The target is 3-oxoacyl-ACP reductase from Alphaproteobacteria.

Target sequence: MIGLTRTLAREFGPDRIRVNAIAPGWVLTERQKKLWVTPESLAAHLSRQCLPDPIEPADMAGAVLFLASAASRMMTSQTLILDGGYISS

Starting minibinder: MSHRRIRLTLFENVMIVEVEEGGTTFMLVFVPDGGDSFSEEDRRELMERIRRRVEEFFEEEDQ

Predicted complex (target, then binder):
């Protein structure tokens, strides 16, 4: 995915089109809440996140808005990792 | 062999490519700059370019 982002950013840059990626961690959807019946599996995942809350679909919207705005005007070819600070080791 | 889904969405002046694989969705966000709005034809052409390049990339990865 990083290679794809860089390739597209280079290709579309002359057209003044910025290209960035969002790499989410585990996003807890309403469907997953219904399918995930064990608090233990959620707690195990959250114990590896720096932030104590699960990531929700709405959390992606903020990153998209930032990338779409003038605040990120000079950002292209980058990947934003939105994983709550997940550390697997 | 990979169960990859690719979805293109046009939202105002922003184009989003979602790549879903193994329950994870990776998002590419394309943002035109310069204050110019793209015509509907320009947006359609851009979507076609993006789709082609993404498909070519994954075809190369799958070999």
């Amino acid at each position: 995915m990083i290679g794809l982002t860089r390739t597209l950013a280079r290709e579309f840059g002359p057209d003044r089109i910025r290209v960035n990626a969002i790499a989410p961690g585990w996003v807890l959807t309403e469907r997953q809440k219904k399918l995930w019946v064990t608090p233990e599996s959620l707690a195990a995942h959250l114990s590896r996140q720096c932030l104590p809350d699960p990531i929700e679909p709405a959390d992606m919207a903020g990153a998209v808005l930032f990338l779409a705005s003038a605040a990120s005007r000079m950002m292209t070819s980058q990947t934003l990792i939105l994983d709550g600070g997940y550390i697997s080791s | 062999m990979s169960h990859r889904r690719i979805r293109l969405t046009l939202f105002e002046n922003v184009m989003i490519v979602e790549v879903e694989e193994g329950g994870t969705t990776f998002m590419l966000v394309f943002v035109p700059d310069g204050g110019d709005s793209f015509s509907e034809e320009d947006r359609r052409e851009l979507m076609e370019r993006i789709r082609r390049r993404v498909e070519e990339f994954f075809e190369e990865e799958d070999q």

All structures and binding outcomes here are computed predictions, not measurements.

## Variant 1

The binder changes F to I at position 30 and F to L at position 38. Predicted affinity is about the same. On the binder's third strand, F30 reaches target L8, F12, I17 and V19, while the smaller isoleucine keeps only V19. Loop position 38 has no lasting contact either way. A new salt bridge from binder D33 to target R18 may offset the lost packing. The starting design remains the template, the design that further changes build on.

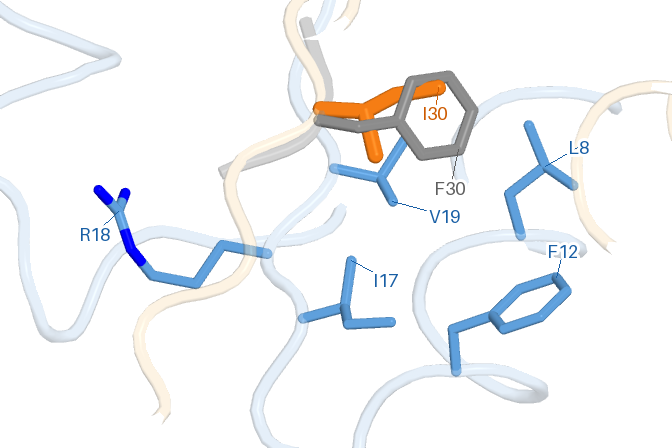
F to I at position 30 near target L8, F12, I17 and V19, with the old side chain gray, the new one orange and target residues blue. Dashes in these pictures mark polar contacts in a single prediction; the description keeps to bonds found in a majority of the models.

## Variant 2

With I to D at position 16 and P to R at position 32, predicted affinity is lower. Binder position 16, on the second strand, only grazes target V64 before and after, while R32 rests against target I17, which the proline merely brushed. Placing charges beside hydrophobic side chains may be costly, but the two effects cannot be separated. Neither change is kept.

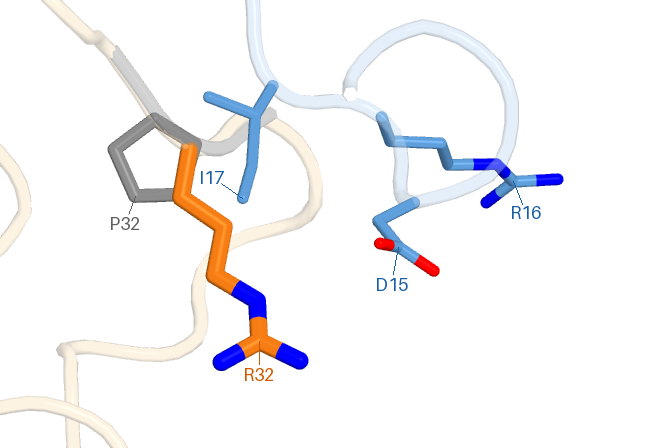
P to R at position 32, with target D15, R16 and I17.

## Variant 3

Changing D to V at position 36 leaves predicted affinity essentially level. Neither side chain holds a contact with the target from this binder loop, which probably explains the indifference. Binder R49 picks up a salt bridge to target E11 without evident benefit, and the template stays.

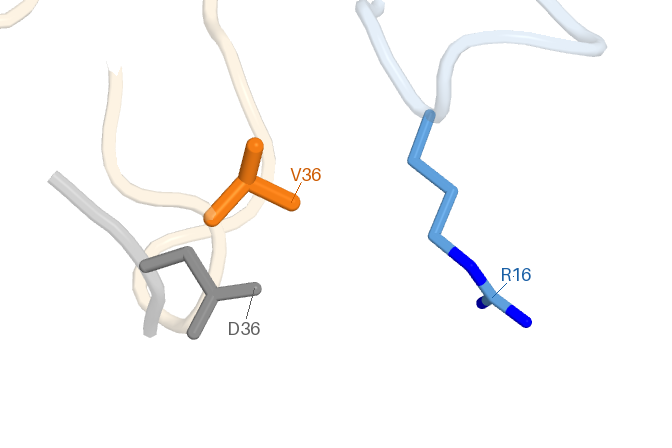
D to V at position 36, with target R16.

## Variant 4

This variant combines F to L at position 26 with M to L at position 27, and predicted affinity is higher. Both sit on the binder's third strand, which pairs with a target strand through backbone hydrogen bonds. L26 keeps the phenylalanine's contacts with target M1, A21 and A23 but gives up I22 and T79. L27 retains the backbone bond to I22 and adds packing against it.

Nearby, binder T24 and T25 now meet target M1 and P24. The leucines may let this end of the strand settle more closely, though neither can be credited alone. This becomes the template.

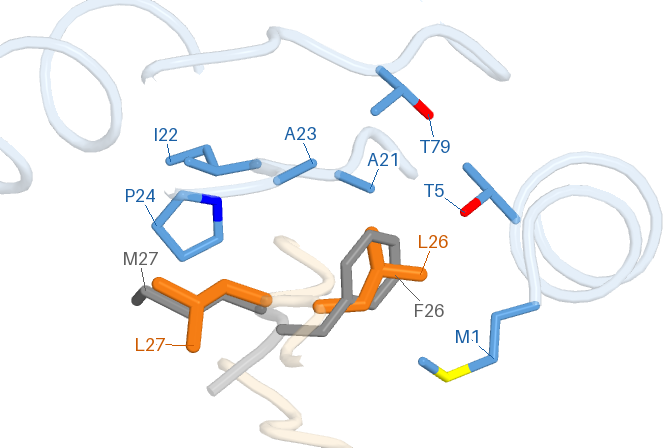
F to L at position 26 and M to L at position 27, with target M1, A21, I22, A23 and P24.

## Variant 5

Next come I to L at position 16 and F to V at position 57, which together give lower predicted affinity. In this template, binder I16 sits against target V64, a contact that fades with leucine. On the binder's helix, F57 covers target G3, L4 and T7, whereas valine reaches only L4. Either loss of packing could contribute, and both changes are dropped.

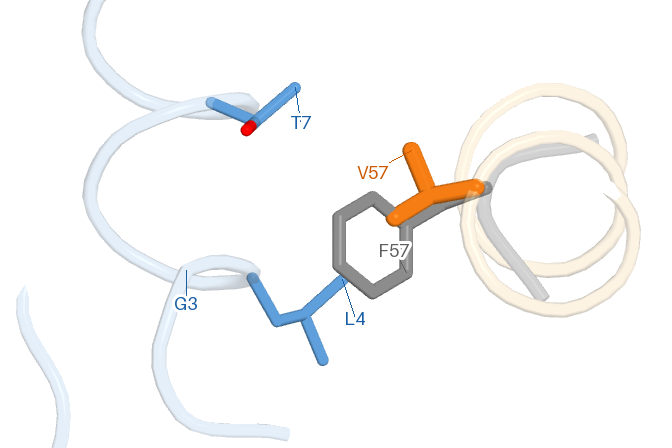
F to V at position 57, with target G3, L4 and T7.

## Variant 6

Predicted affinity is higher with M to P at position 1 of the binder. Neither residue makes a persistent contact with the target, and the rest of the interface is unchanged, so the contacts do not explain the gain. The proline joins L26 and L27 in the template.

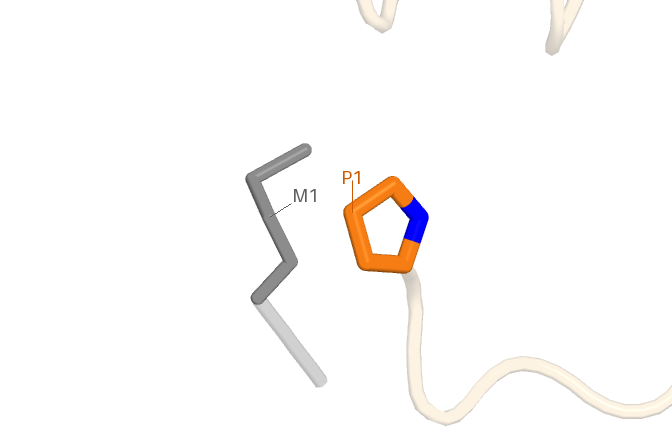
M to P at binder position 1, with the old binder overlaid on the new pose and no target residue near enough to draw.

## Variant 7

V to I at position 19 makes no real difference to predicted affinity. The valine, on the binder's second strand, lies against target M1, while isoleucine only skims M1 and L4. The extra methyl group seems tolerated without finding useful packing. The template keeps valine.

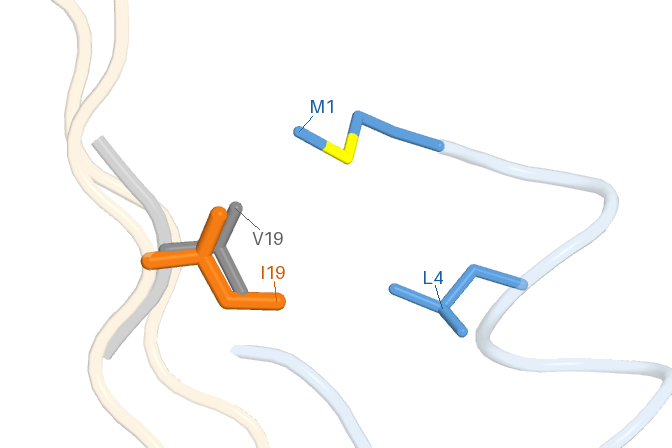
V to I at position 19, with target M1 and L4.

## Variant 8

With E to Y at position 21, predicted affinity is much lower. The glutamate on the binder's second strand hardly reaches target M1, and tyrosine makes firm contact with it. However, binder T24 loses M1 and binder T25 loses target P24. The bulky ring may disturb the neighboring end of the third strand, costing more than it adds. It is not retained.

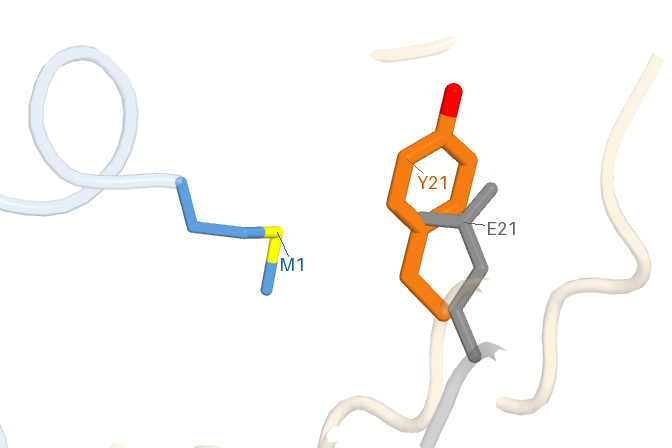
E to Y at position 21, with target M1.

## Variant 9

The changes are T to P at position 25 and R to L at position 49. Predicted affinity is far lower. Binder T25 nestles against target P24, which proline scarcely meets, and proline also lacks the backbone NH that helps a strand hold its shape. On the binder's helix, L49 still contacts target F12 but cannot form the arginine's salt bridge with target D15. Either change could be responsible, and the template stays.

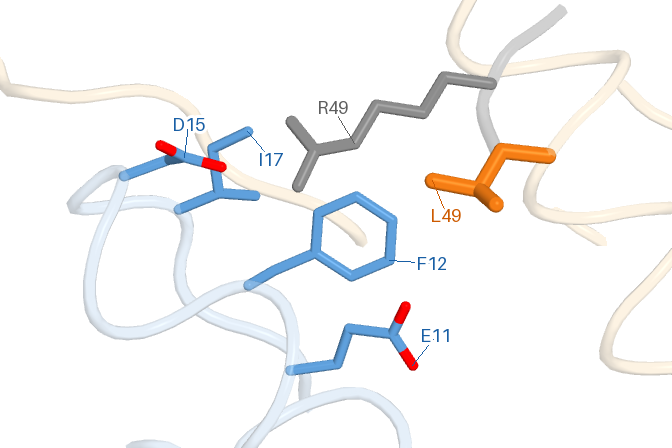
R to L at position 49, with target E11, F12, D15 and I17.

## Variant 10

On its own, F to V at position 57 gives much lower predicted affinity. As in variant 5, the binder keeps target L4 and loses G3 and T7, but now the change is isolated. Glycine leaves a shallow patch on the target's helix that a broad ring can cover and valine is probably too short to reach. Valine also favors helices less. F57 stays.

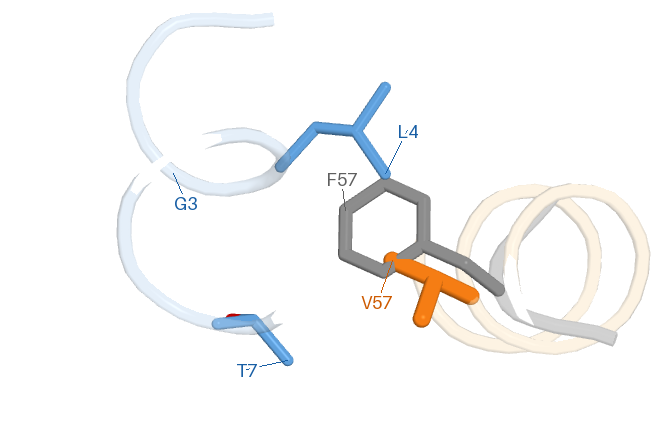
F to V at position 57, with target G3, L4 and T7.

## Variant 11

Pairing T to P at position 25 with D to V at position 36 yields lower predicted affinity. Binder P25 again slips away from target P24, binder T24 loses target M1, and position 36 still has no stable partner. Since the valine was neutral on the starting design, proline is the likelier cause. Neither is carried forward.

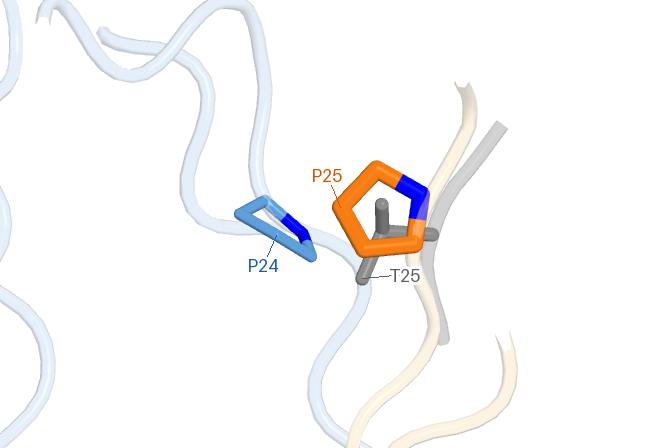
T to P at position 25, with target P24.

## Variant 12

Here E to Y at position 21 accompanies T to P at position 25, and predicted affinity is far lower. Binder Y21 gains target M1 as binder T24 loses it, and P25 makes only glancing contact with target P24. Tyrosine alone already causes a large drop, so the proline's share is unclear. The template is unchanged.

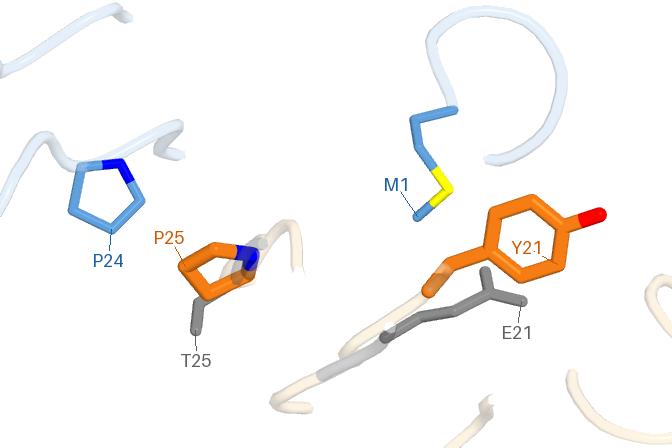
E to Y at position 21 and T to P at position 25, with target M1 and P24.

## Variant 13

Predicted affinity holds steady with T to R at position 9. On the binder's first strand, neither side chain engages the target consistently, so the added charge apparently has nothing to act on. The template keeps threonine.

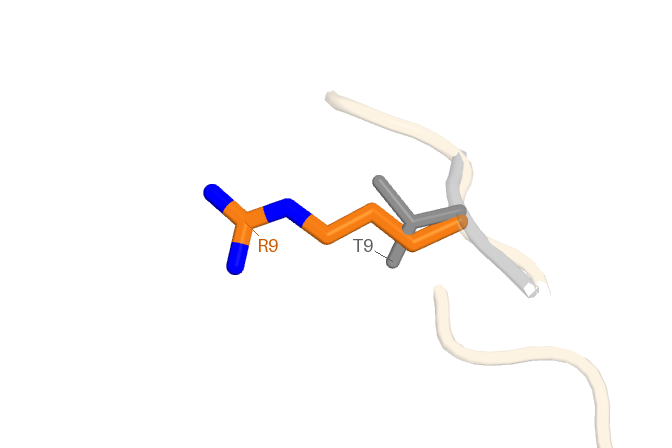
T to R at position 9, with no target residue close enough to show.

## Variant 14

Combining E to Y at position 21 with F to I at position 30 results in lower predicted affinity. Binder Y21 again meets target M1 while binder T25 loses target P24. I30 keeps target V19 but not L8, F12 or I17, and binder F11 and I16 lose target V64.

The drop is milder than with tyrosine alone, so it gives no evidence that F30 is essential. Binder L46, R53 and V54 gain contacts with target F12, L8 and L4, respectively, which may partly compensate. Both changes are set aside.

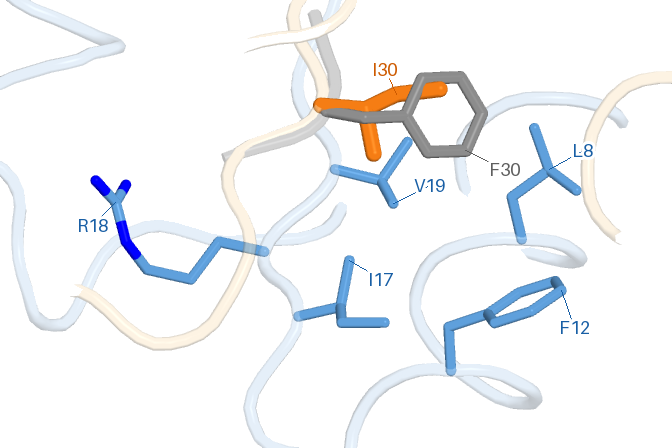
F to I at position 30, with target L8, F12, I17 and V19.

## Variant 15

V to I at position 19 plus L to F at position 46 gives lower predicted affinity. The binder residues keep their partners, target M1 and I17 respectively. Elsewhere, binder R53 loses target F12, and the T24 and V54 contacts lapse as they did with I19 alone. Because I19 alone was neutral, the larger ring at 46 may be shifting the binder's helix. The template stays.

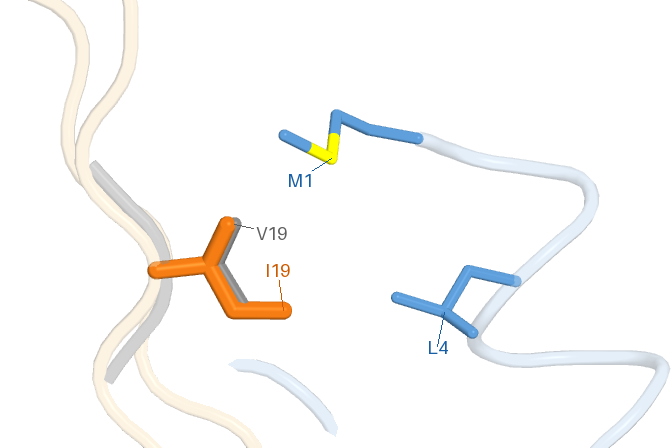
V to I at position 19, with target M1 and L4.

## Variant 16

With R to L at position 49 and I to V at position 50, predicted affinity is much lower, and the binder cannot be placed reliably on the target. In the template, both helix residues lean on target F12, and R49 pairs with target D15. Removing the charge while shortening its neighbor plausibly weakens this patch, but the new contacts are unknown. Neither change is adopted.

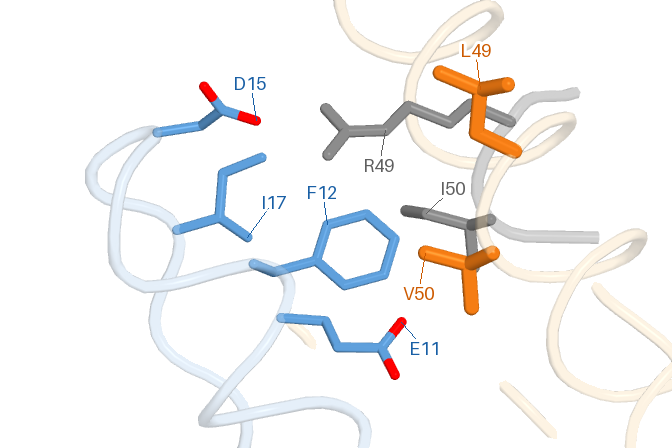
R to L at position 49 and I to V at position 50, overlaid on the template's pose, with target E11, F12, D15 and I17.

## What the predictions favor

The best design is variant 6, carrying P1, L26 and L27. Its predicted affinity is much higher than the starting design's, and its interface is modelled with confidence.

Final sequence: PSHRRIRLTLFENVMIVEVEEGGTTLLLVFVPDGGDSFSEEDRRELMERIRRRVEEFFEEEDQ

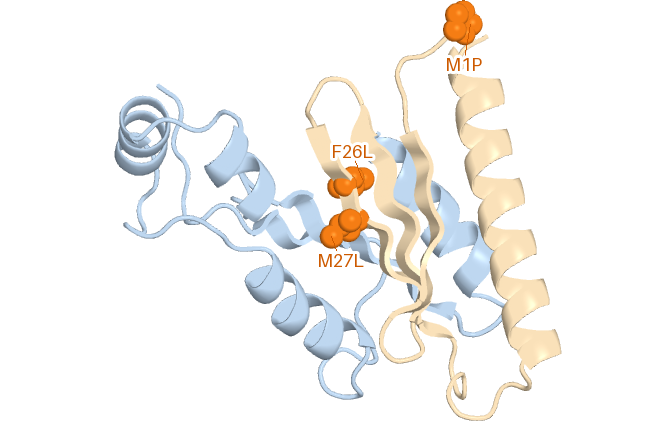
The final complex, with the target pale blue, the binder pale orange and the changed side chains as orange spheres.

The predictions favor a strand that pairs with the target's backbone, with binder L27, V29, V31 and D33 hydrogen bonding to target I22, N20, R18 and R16. Hydrophobic side chains flank this pairing. Leucines at binder 26 and 27 are favored together, and binder L28 and F30 cover target L8 and its neighbors, although position 30 can tolerate isoleucine. Binder F11, I16 and V14 meet target V64 and A68.

On the binder's helix, the clearest preference is a large side chain, phenylalanine, at 57 over target G3, L4 and T7. Binder L46 and I50 supply aliphatic packing against target I17 and F12, while R49 and R53 pair with target D15 and E11. Both variants lacking R49 fare much worse in the predictions, though each carries another change.

Avoid tyrosine at binder 21 and valine at 57 and, on evidence from paired changes, proline at 25, phenylalanine at 46 and new charges at 16 and 32. The changes tried at 9, 19 and 36 are neutral alone, while proline at 1 is favored for reasons the contacts do not reveal.